Stepwise mutations in a nanobody modelled against ferrous iron transport protein A

The target is ferrous iron transport protein A, a small protein associated with bacterial iron uptake; the sequence used may be a single domain of it. The binder is a nanobody of 114 residues. Both chains are numbered sequentially, so the nanobody's numbers may differ from standard antibody schemes.

Target sequence: MENLRPLCLIPMGKTGSIKKITGKDIIKRRLMDLGFVEGTAVKAVRKSPTGDPTAYLVKGVLIALRKEEASMVLCVEGGVSNERGFPRGD

Starting design: QVQLVESGGGLVQVGGSLRLSCVVSGSNFAYSILGWYRQAPGKRREMVADIGVLGSTNYAGSVKGRFTISRDNAKKTSYLQMNNVKPEDTGVYYCRLESLDDYWGQGTQVTVSS

The two are predicted to dock like this:
Amino acid sequence: MENLRPLCLIPMGKTGSIKKITGKDIIKRRLMDLGFVEGTAVKAVRKSPTGDPTAYLVKGVLIALRKEEASMVLCVEGGVSNERGFPRGD
Amino acid sequence: QVQLVESGGGLVQVGGSLRLSCVVSGSNFAYSILGWYRQAPGKRREMVADIGVLGSTNYAGSVKGRFTISRDNAKKTSYLQMNNVKPEDTGVYYCRLESLDDYWGQGTQVTVSS
Repeated sequence: MENLRPLCLIPMGKTGSIKKITGKDIIKRRLMDLGFVEGTAVKAVRKSPTGDPTAYLVKGVLIALRKEEASMVLCVEGGVSNERGFPRGD
Repeated sequence: QVQLVESGGGLVQVGGSLRLSCVVSGSNFAYSILGWYRQAPGKRREMVADIGVLGSTNYAGSVKGRFTISRDNAKKTSYLQMNNVKPEDTGVYYCRLESLDDYWGQGTQVTVSS
């Protein structure tokens, strides 16, 4: 039921919960060293004026990722599913 | 405060090689995109190369295969290796650090002589 979507498709201001990182092992390790591990929340904060890169907040640090880099991080956006996440009651 | 200092510019003969360096002081180096741009007299500043946080690179078509951008996060330094230089590579080369804000160096002159 959970839909995985690339981090680059999480809307500005919204948060994704990391479920999977794709790509080569070296890239996975670099992302993990930056705090991108399963279960971690990542918020899309702001795109540059040209639309790329995007600044993401993860574990208190802002990190600029290009679209192709962010696409390797698969997330569930504020999901309804699981414990996953509840619907927003914003 | 973030500061970018370019070095390594100078006179180089056609077909030669030169390596530019950009040392960044301040925060955010490891979390930012690094770039090199250049500007010839009377022309607009143009992108030469950039390198992302995870190491992906982009190059202008005019330099692809001849120039290589790299970064060393431990030294907070970006490099541009310029090989097989041509007269049209002459210009002032600027280092760029891109995060939420853009930061630019003062530039270093590269002059390709025939």

The structures and the binding outcomes alike are computed from modelled interfaces, not measured.

In the starting model, all three CDR loops of the nanobody meet the target. In CDR1, Tyr31 lies against the target's Leu34, Val61 and Ile63 and shares a backbone-to-backbone hydrogen bond with its Ala64, while Ile33 rests on Pro53. In CDR2, Asp50 forms a salt bridge with the target's Arg66, Val53 covers Ile63, and Leu54 sits among Ile27, Arg30, Leu31 and Glu69, with its backbone hydrogen-bonded to Arg30. Ser56 bonds to Arg66 through its backbone and also to Glu69. In CDR3, Glu98 rests on Pro53, Leu100 contacts Arg46 and Leu62 and bonds to Arg46 through its backbone, and Asp101 forms a salt bridge with Arg46. Each step below is compared with the running best, which at first is this design.

1. The first mutation is V53M, in CDR2. Val53 covers the target's Ile63 with a compact, nonpolar side chain; methionine is also nonpolar but longer. Grafting V53M onto the running best is predicted to loosen its grip on the target, so valine stays. The model gives no reliable placement for Met53, so its contacts cannot be read. One possible reason is that the longer chain fits less well here.

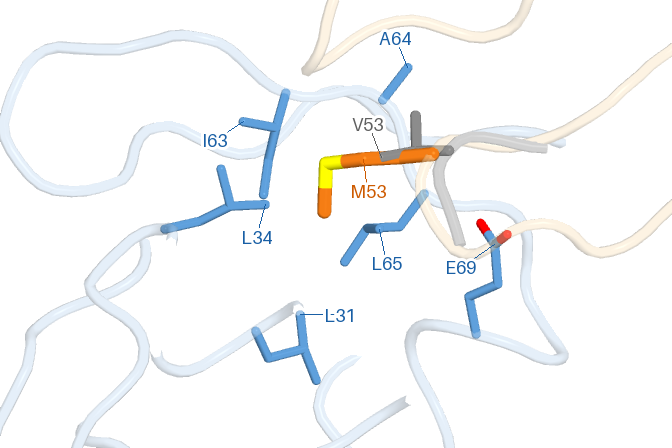
Close-up of V53M, with the old side chain in gray, the new one in orange and the target's Leu31, Leu34, Ile63, Ala64, Leu65 and Glu69 in blue. The close-ups each come from a single predicted structure, whose polar contacts are dashed; the text counts only contacts that most of the models share.

2. The next mutation is L54H. Leu54, also in CDR2, touches the target's Ile27, Arg30, Leu31 and Glu69, and its backbone bonds to Arg30. It seems that L54H, when placed in the running best, is unfavorable to predicted binding, and leucine is kept. No dependable position emerges for His54. The likely cause is that a polar ring replaces a greasy side chain beside Ile27 and Leu31.

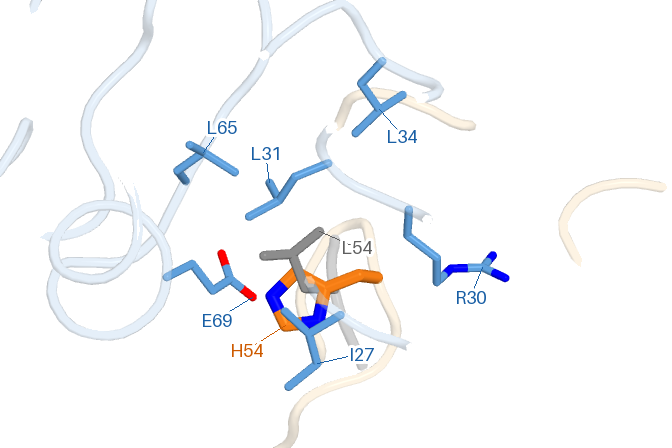
Close-up of L54H, with the target's Ile27, Arg30, Leu31, Leu34, Leu65 and Glu69.

3. This step changes both neighbors at once, V53D/L54K. Val53 covers the target's Ile63, and Leu54 fills the area around Ile27, Arg30, Leu31 and Glu69. The variant's predicted grip on the target is looser than before, and neither mutation is carried forward. Neither new side chain is placed with confidence. Two charges replacing two nonpolar groups probably suit this greasy surface poorly, though the pair cannot show which one does the harm.

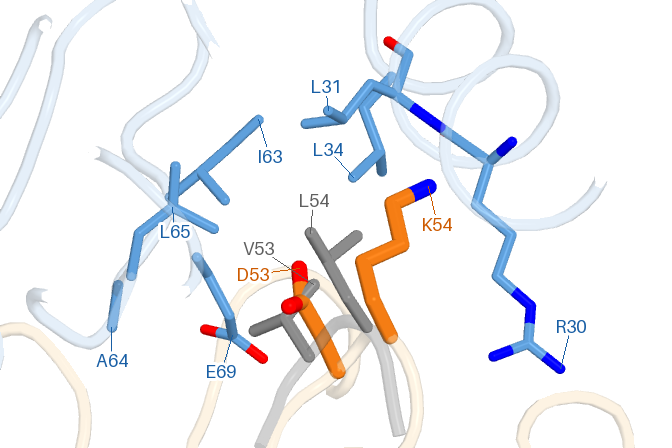
Close-up of V53D/L54K laid onto the earlier design's pose, with the target's Arg30, Leu31, Leu34, Ile63, Ala64, Leu65 and Glu69.

4. The step L54Q/D101T spans two loops. Leu54 makes the CDR2 contacts described above; Asp101, in CDR3, holds the target's Arg46 in a salt bridge. For L54Q/D101T, the binding call is a prediction of weakened binding relative to the running best, which stays unchanged. The new contacts cannot be read with confidence. Threonine carries no charge to pair with Arg46, and glutamine is more polar than leucine, so either change could contribute.

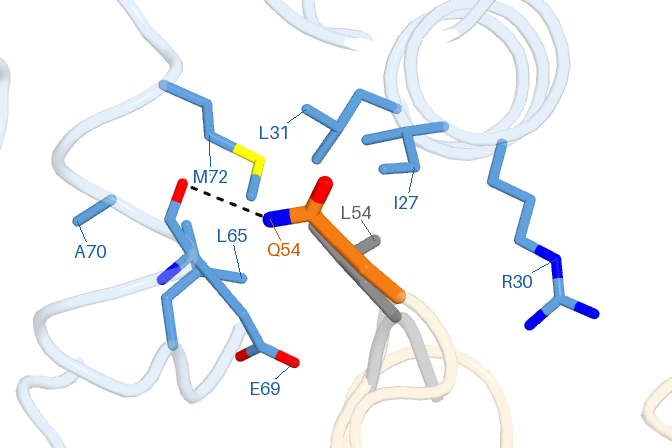
Close-up of L54Q, with the target's Ile27, Arg30, Leu31, Leu65, Glu69, Ala70 and Met72.

5. The mutation N58Q lies near the end of CDR2, where Asn58 only grazes the target's Arg66. It is binding to the target that is assessed for the N58Q variant, and it is predicted to bind about as strongly as the running best, which is retained. Gln58 now rests more fully against Arg66. The longer side chain gains contact but brings no charge to pair with the arginine, which may be why little changes.

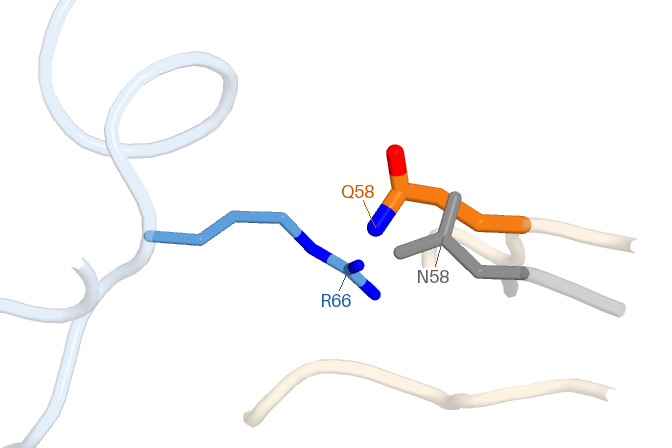
Close-up of N58Q, with the target's Arg66.

6. The step Y31F/L100V alters CDR1 and CDR3. Tyr31 lies against the target's Leu34, Val61 and Ile63; Leu100 touches Arg46 and Leu62. Grafting Y31F/L100V onto the running best leaves its predicted grip about the same, and neither mutation is adopted. Phe31 keeps every listed contact of Tyr31, including the backbone bond to Ala64. Val100 keeps its backbone bond to Arg46 and its contact with Leu62, but no longer packs against Arg46. The aromatic ring, rather than the hydroxyl, appears to supply the contacts at position 31.

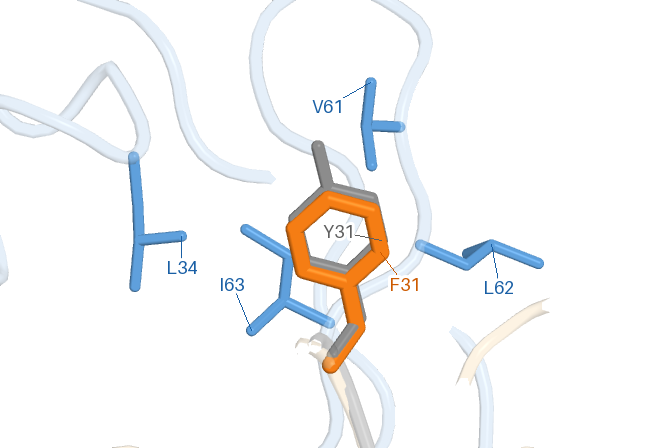
Close-up of Y31F, with the target's Leu34, Val61, Leu62 and Ile63.

7. The step S56Y/N58Q returns to CDR2. Ser56 bonds to the target's Arg66 through its backbone and also to Glu69, while Asn58 grazes Arg66. It seems that S56Y/N58Q, when placed in the running best, is inconsequential for predicted binding, and the design stays as it was. Tyr56 gives up the bond to Glu69 but lies against Ile27 and keeps the backbone bond; Gln58 packs against Arg66, and Val53 additionally reaches Leu34. The losses and gains may roughly cancel.

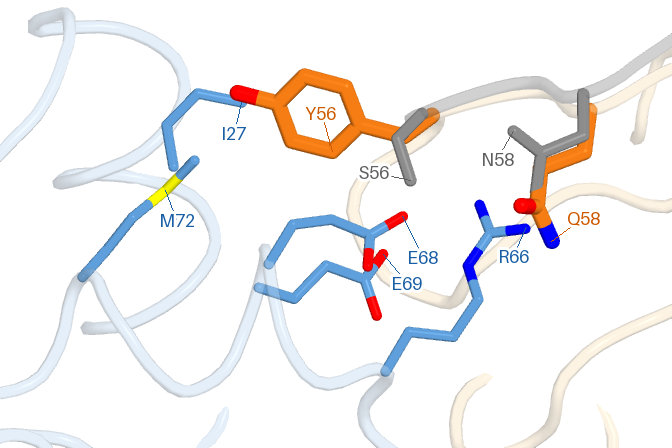
Close-up of S56Y/N58Q, with the target's Ile27, Arg66, Glu68, Glu69 and Met72.

8. The mutation I51N replaces a nonpolar CDR2 residue with a polar one. Ile51 has only a faint contact with the target's Arg66. The I51N variant's predicted grip is about as tight as before, and isoleucine remains. Asn51 makes no lasting contact with the target. Since the original touch is so slight, there is probably little to lose.

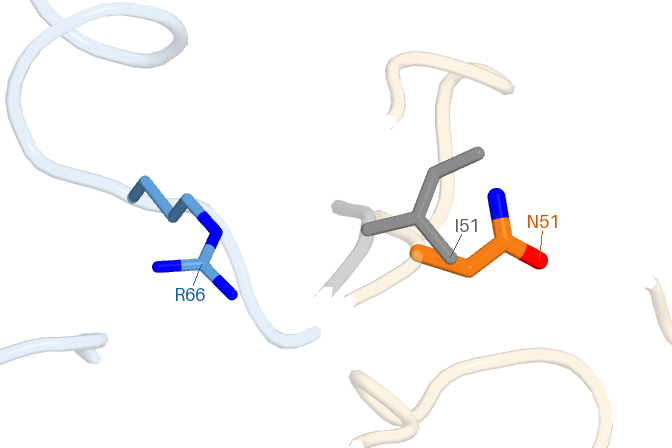
Close-up of I51N, with the target's Arg66.

9. The step I51V/D102I pairs a small trim in CDR2 with a charged-to-nonpolar change in CDR3. Ile51 grazes the target's Arg66, and Asp102 has no steady contact with the target. For I51V/D102I, the binding call is a prediction of greatly improved binding relative to the running best, and both mutations are carried forward. Yet Val51 still only grazes Arg66, and Ile102 makes no steady contact in this model. The contacts do not explain the gain, nor can it be assigned to either mutation.

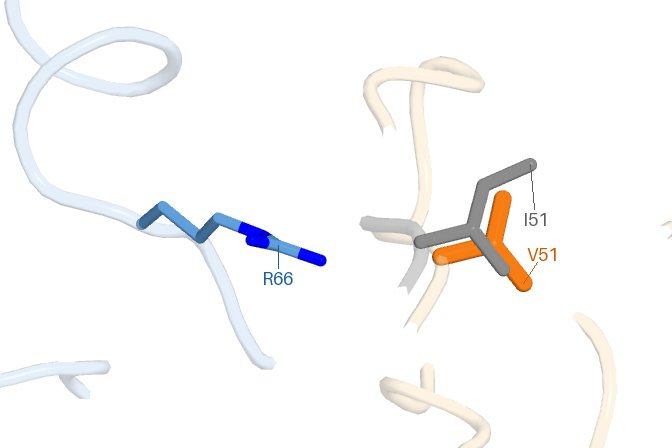
Close-up of I51V, with the target's Arg66.

10. The mutation L100T is tested on the design carrying I51V/D102I. Leu100 contacts the target's Arg46 and Leu62 and bonds to Arg46 through its backbone. It is binding to the target that is assessed for the L100T variant, and it is predicted to bind less strongly than the running best, so leucine stays. Thr100 still touches Arg46 but loses Leu62 and the backbone bond, and neighboring Asp101 loses its salt bridge with Arg46. These combined losses offer a plausible reason.

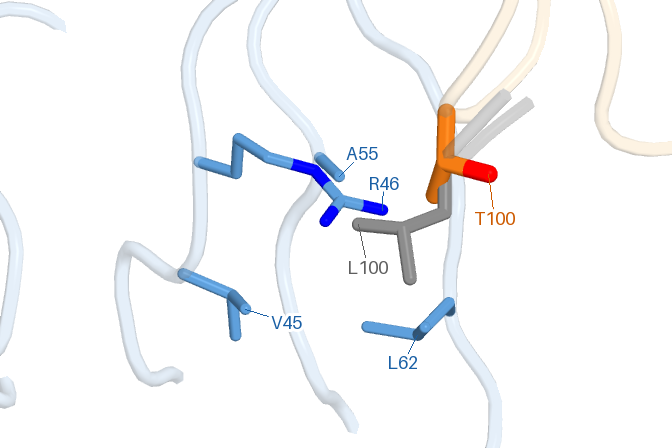
Close-up of L100T, with the target's Val45, Arg46, Ala55 and Leu62.

11. The step N58R/S99G introduces a positive charge in CDR2 and removes a side chain in CDR3. Asn58 grazes the target's Arg66, and Ser99 grazes Ala64. Grafting N58R/S99G onto the running best improves its predicted grip on the target, and both mutations are kept. Arg58 forms a salt bridge with the target's Asp52 and packs against Arg66, despite the like charge there; Gly99 still only grazes Ala64. The new salt bridge may help, but the pair leaves the share of each mutation open.

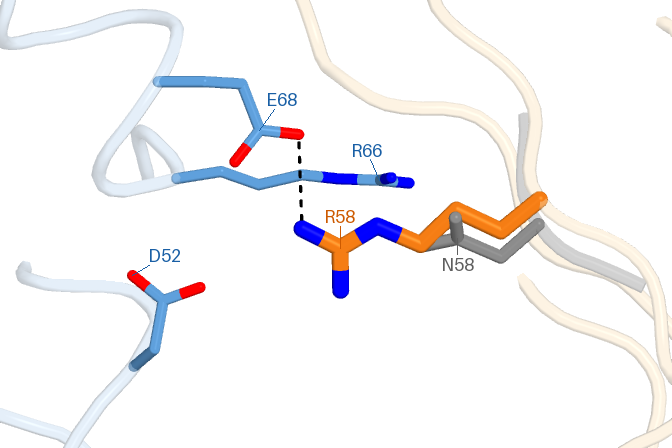
Close-up of N58R, with the target's Asp52, Arg66 and Glu68.

12. The mutation G52S adds a small polar side chain in CDR2, where Gly52 only grazes the target's Arg66 and Glu69. It seems that G52S, when placed in the running best, is favorable to predicted binding, and it is carried forward. Ser52 packs against Arg66 and hydrogen-bonds to Glu69. Leu54 also reaches Leu65, although Val53 loses its packing on Ile63 and Ser56 its bond to Glu69. The polar group at position 52 probably suits the charged pair it faces.

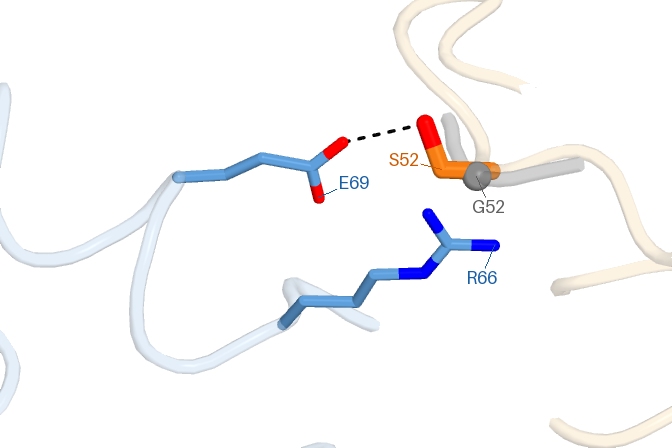
Close-up of G52S, with the target's Arg66 and Glu69.

13. The mutation L100N revisits CDR3. In the current design, Leu100 packs against the target's Arg46 and bonds to it through its backbone. The L100N variant's predicted grip is about as tight as before, and leucine is retained. Asn100 keeps the backbone bond and touches Leu62 instead of packing on Arg46, while Ile33 loses a contact with Arg66. Preserving the backbone bond, which L100T loses, may help this polar residue to be tolerated.

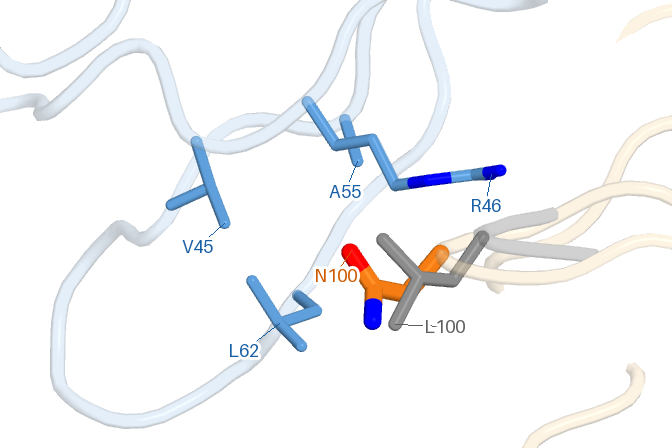
Close-up of L100N, with the target's Val45, Arg46, Ala55 and Leu62.

14. The step V53K/G99S puts a long, charged side chain in CDR2 and restores the starting serine in CDR3. Val53 now lightly touches the target's Leu34, Ile63 and Ala64; Gly99 grazes Ala64. For V53K/G99S, the binding call is a prediction of greatly weakened binding relative to the running best, and neither mutation is adopted. Lys53 keeps only a light touch on Leu34, Ser99 still grazes Ala64, and Ser52 loses its packing on Arg66. A charge beside nonpolar residues is a likely contributor, but the pair does not isolate it.

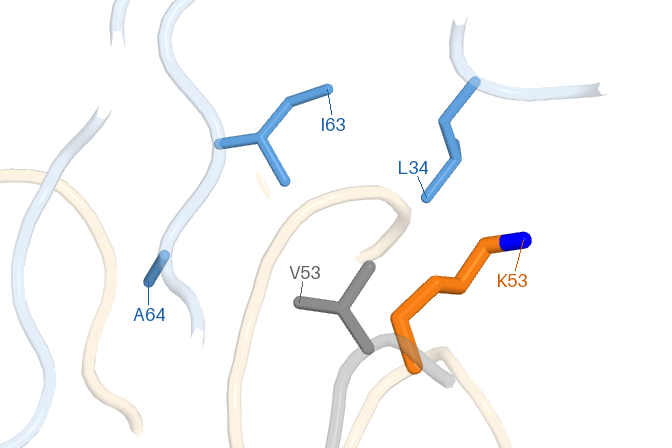
Close-up of V53K, with the target's Leu34, Ile63 and Ala64.

15. The mutation L34V shortens the nanobody's own Leu34, in CDR1, which has no steady contact with the target. It is binding to the target that is assessed for the L34V variant, and it is predicted to bind more strongly than the running best, so valine is carried forward. Val34 does not touch the target either. Elsewhere, Val53 regains its packing on the target's Ile63 and Ile33 loses contact with Arg66. Any benefit must therefore be indirect, and the contacts do not settle its cause.

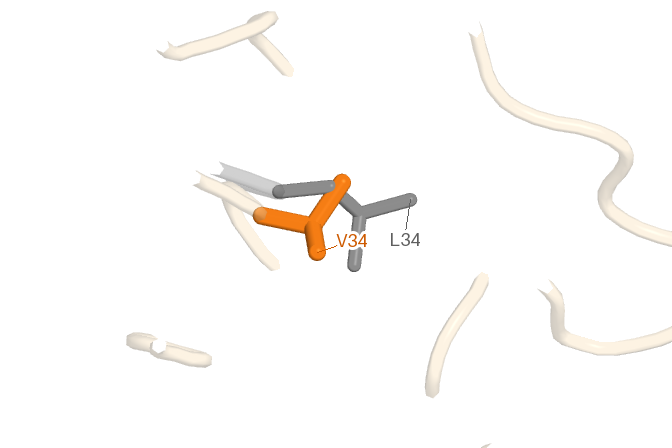
Close-up of L34V, where no target residue is close enough to be drawn.

16. The step S32R/I102M alters CDR1 and CDR3. Ser32 grazes the target's Ala64, and Ile102 now packs against Pro49. Grafting S32R/I102M onto the running best leaves its predicted grip about the same, and neither mutation is kept. Arg32 forms a salt bridge with the target's Asp90 and bonds to the backbone of Leu62, while Asp101 and Tyr103 also gain contacts with Asp90. Met102 only grazes Ser48. The lost packing on Pro49 may offset some of the new contacts.

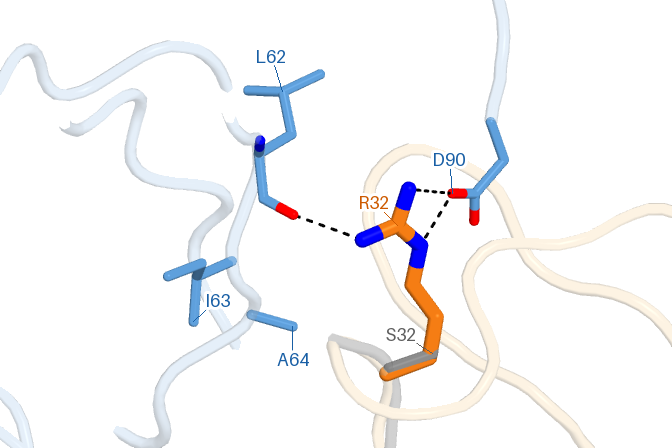
Close-up of S32R, with the target's Leu62, Ile63, Ala64 and Asp90.

The overall best is therefore the design reached with L34V. It carries L34V/I51V/G52S/N58R/S99G/D102I and is predicted to bind far better than the starting design.

Final design: QVQLVESGGGLVQVGGSLRLSCVVSGSNFAYSIVGWYRQAPGKRREMVADVSVLGSTRYAGSVKGRFTISRDNAKKTSYLQMNNVKPEDTGVYYCRLEGLDIYWGQGTQVTVSS

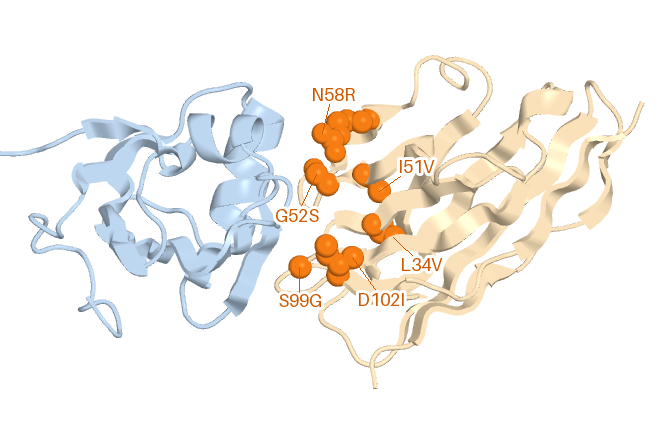
The whole final complex, with the target in pale blue, the binder in pale orange and the side chains that differ from the start as orange spheres.

What the predictions favor is a nonpolar center framed by polar and charged contacts. At position 53, compact valine faces the target's Ile63; methionine alone is unfavorable, and the steps containing aspartate or lysine also fare worse. At position 54, leucine suits the surface around Ile27 and Leu31, whereas histidine alone, and glutamine or lysine in combination, accompany weaker predicted binding. An aromatic residue belongs at position 31, with or without the hydroxyl.

Around this center, a small polar serine at position 52 suits Arg66 and Glu69. Position 100 accepts leucine or asparagine, and valine in combination, but not threonine; keeping the backbone bond to Arg46 seems to matter more than one exact side chain. Acidic residues at positions 50 and 101 match Arg66 and Arg46, although the first is never varied and the second is never tested alone. Arg58 appears in a favorable pair, but its salt bridge with Asp52 is absent from the final model, so its value remains uncertain. The large gain with I51V/D102I and the smaller one with L34V are worth keeping without a firm explanation. The clearest things to avoid are bulk or charge at position 53 and polar replacements at position 54.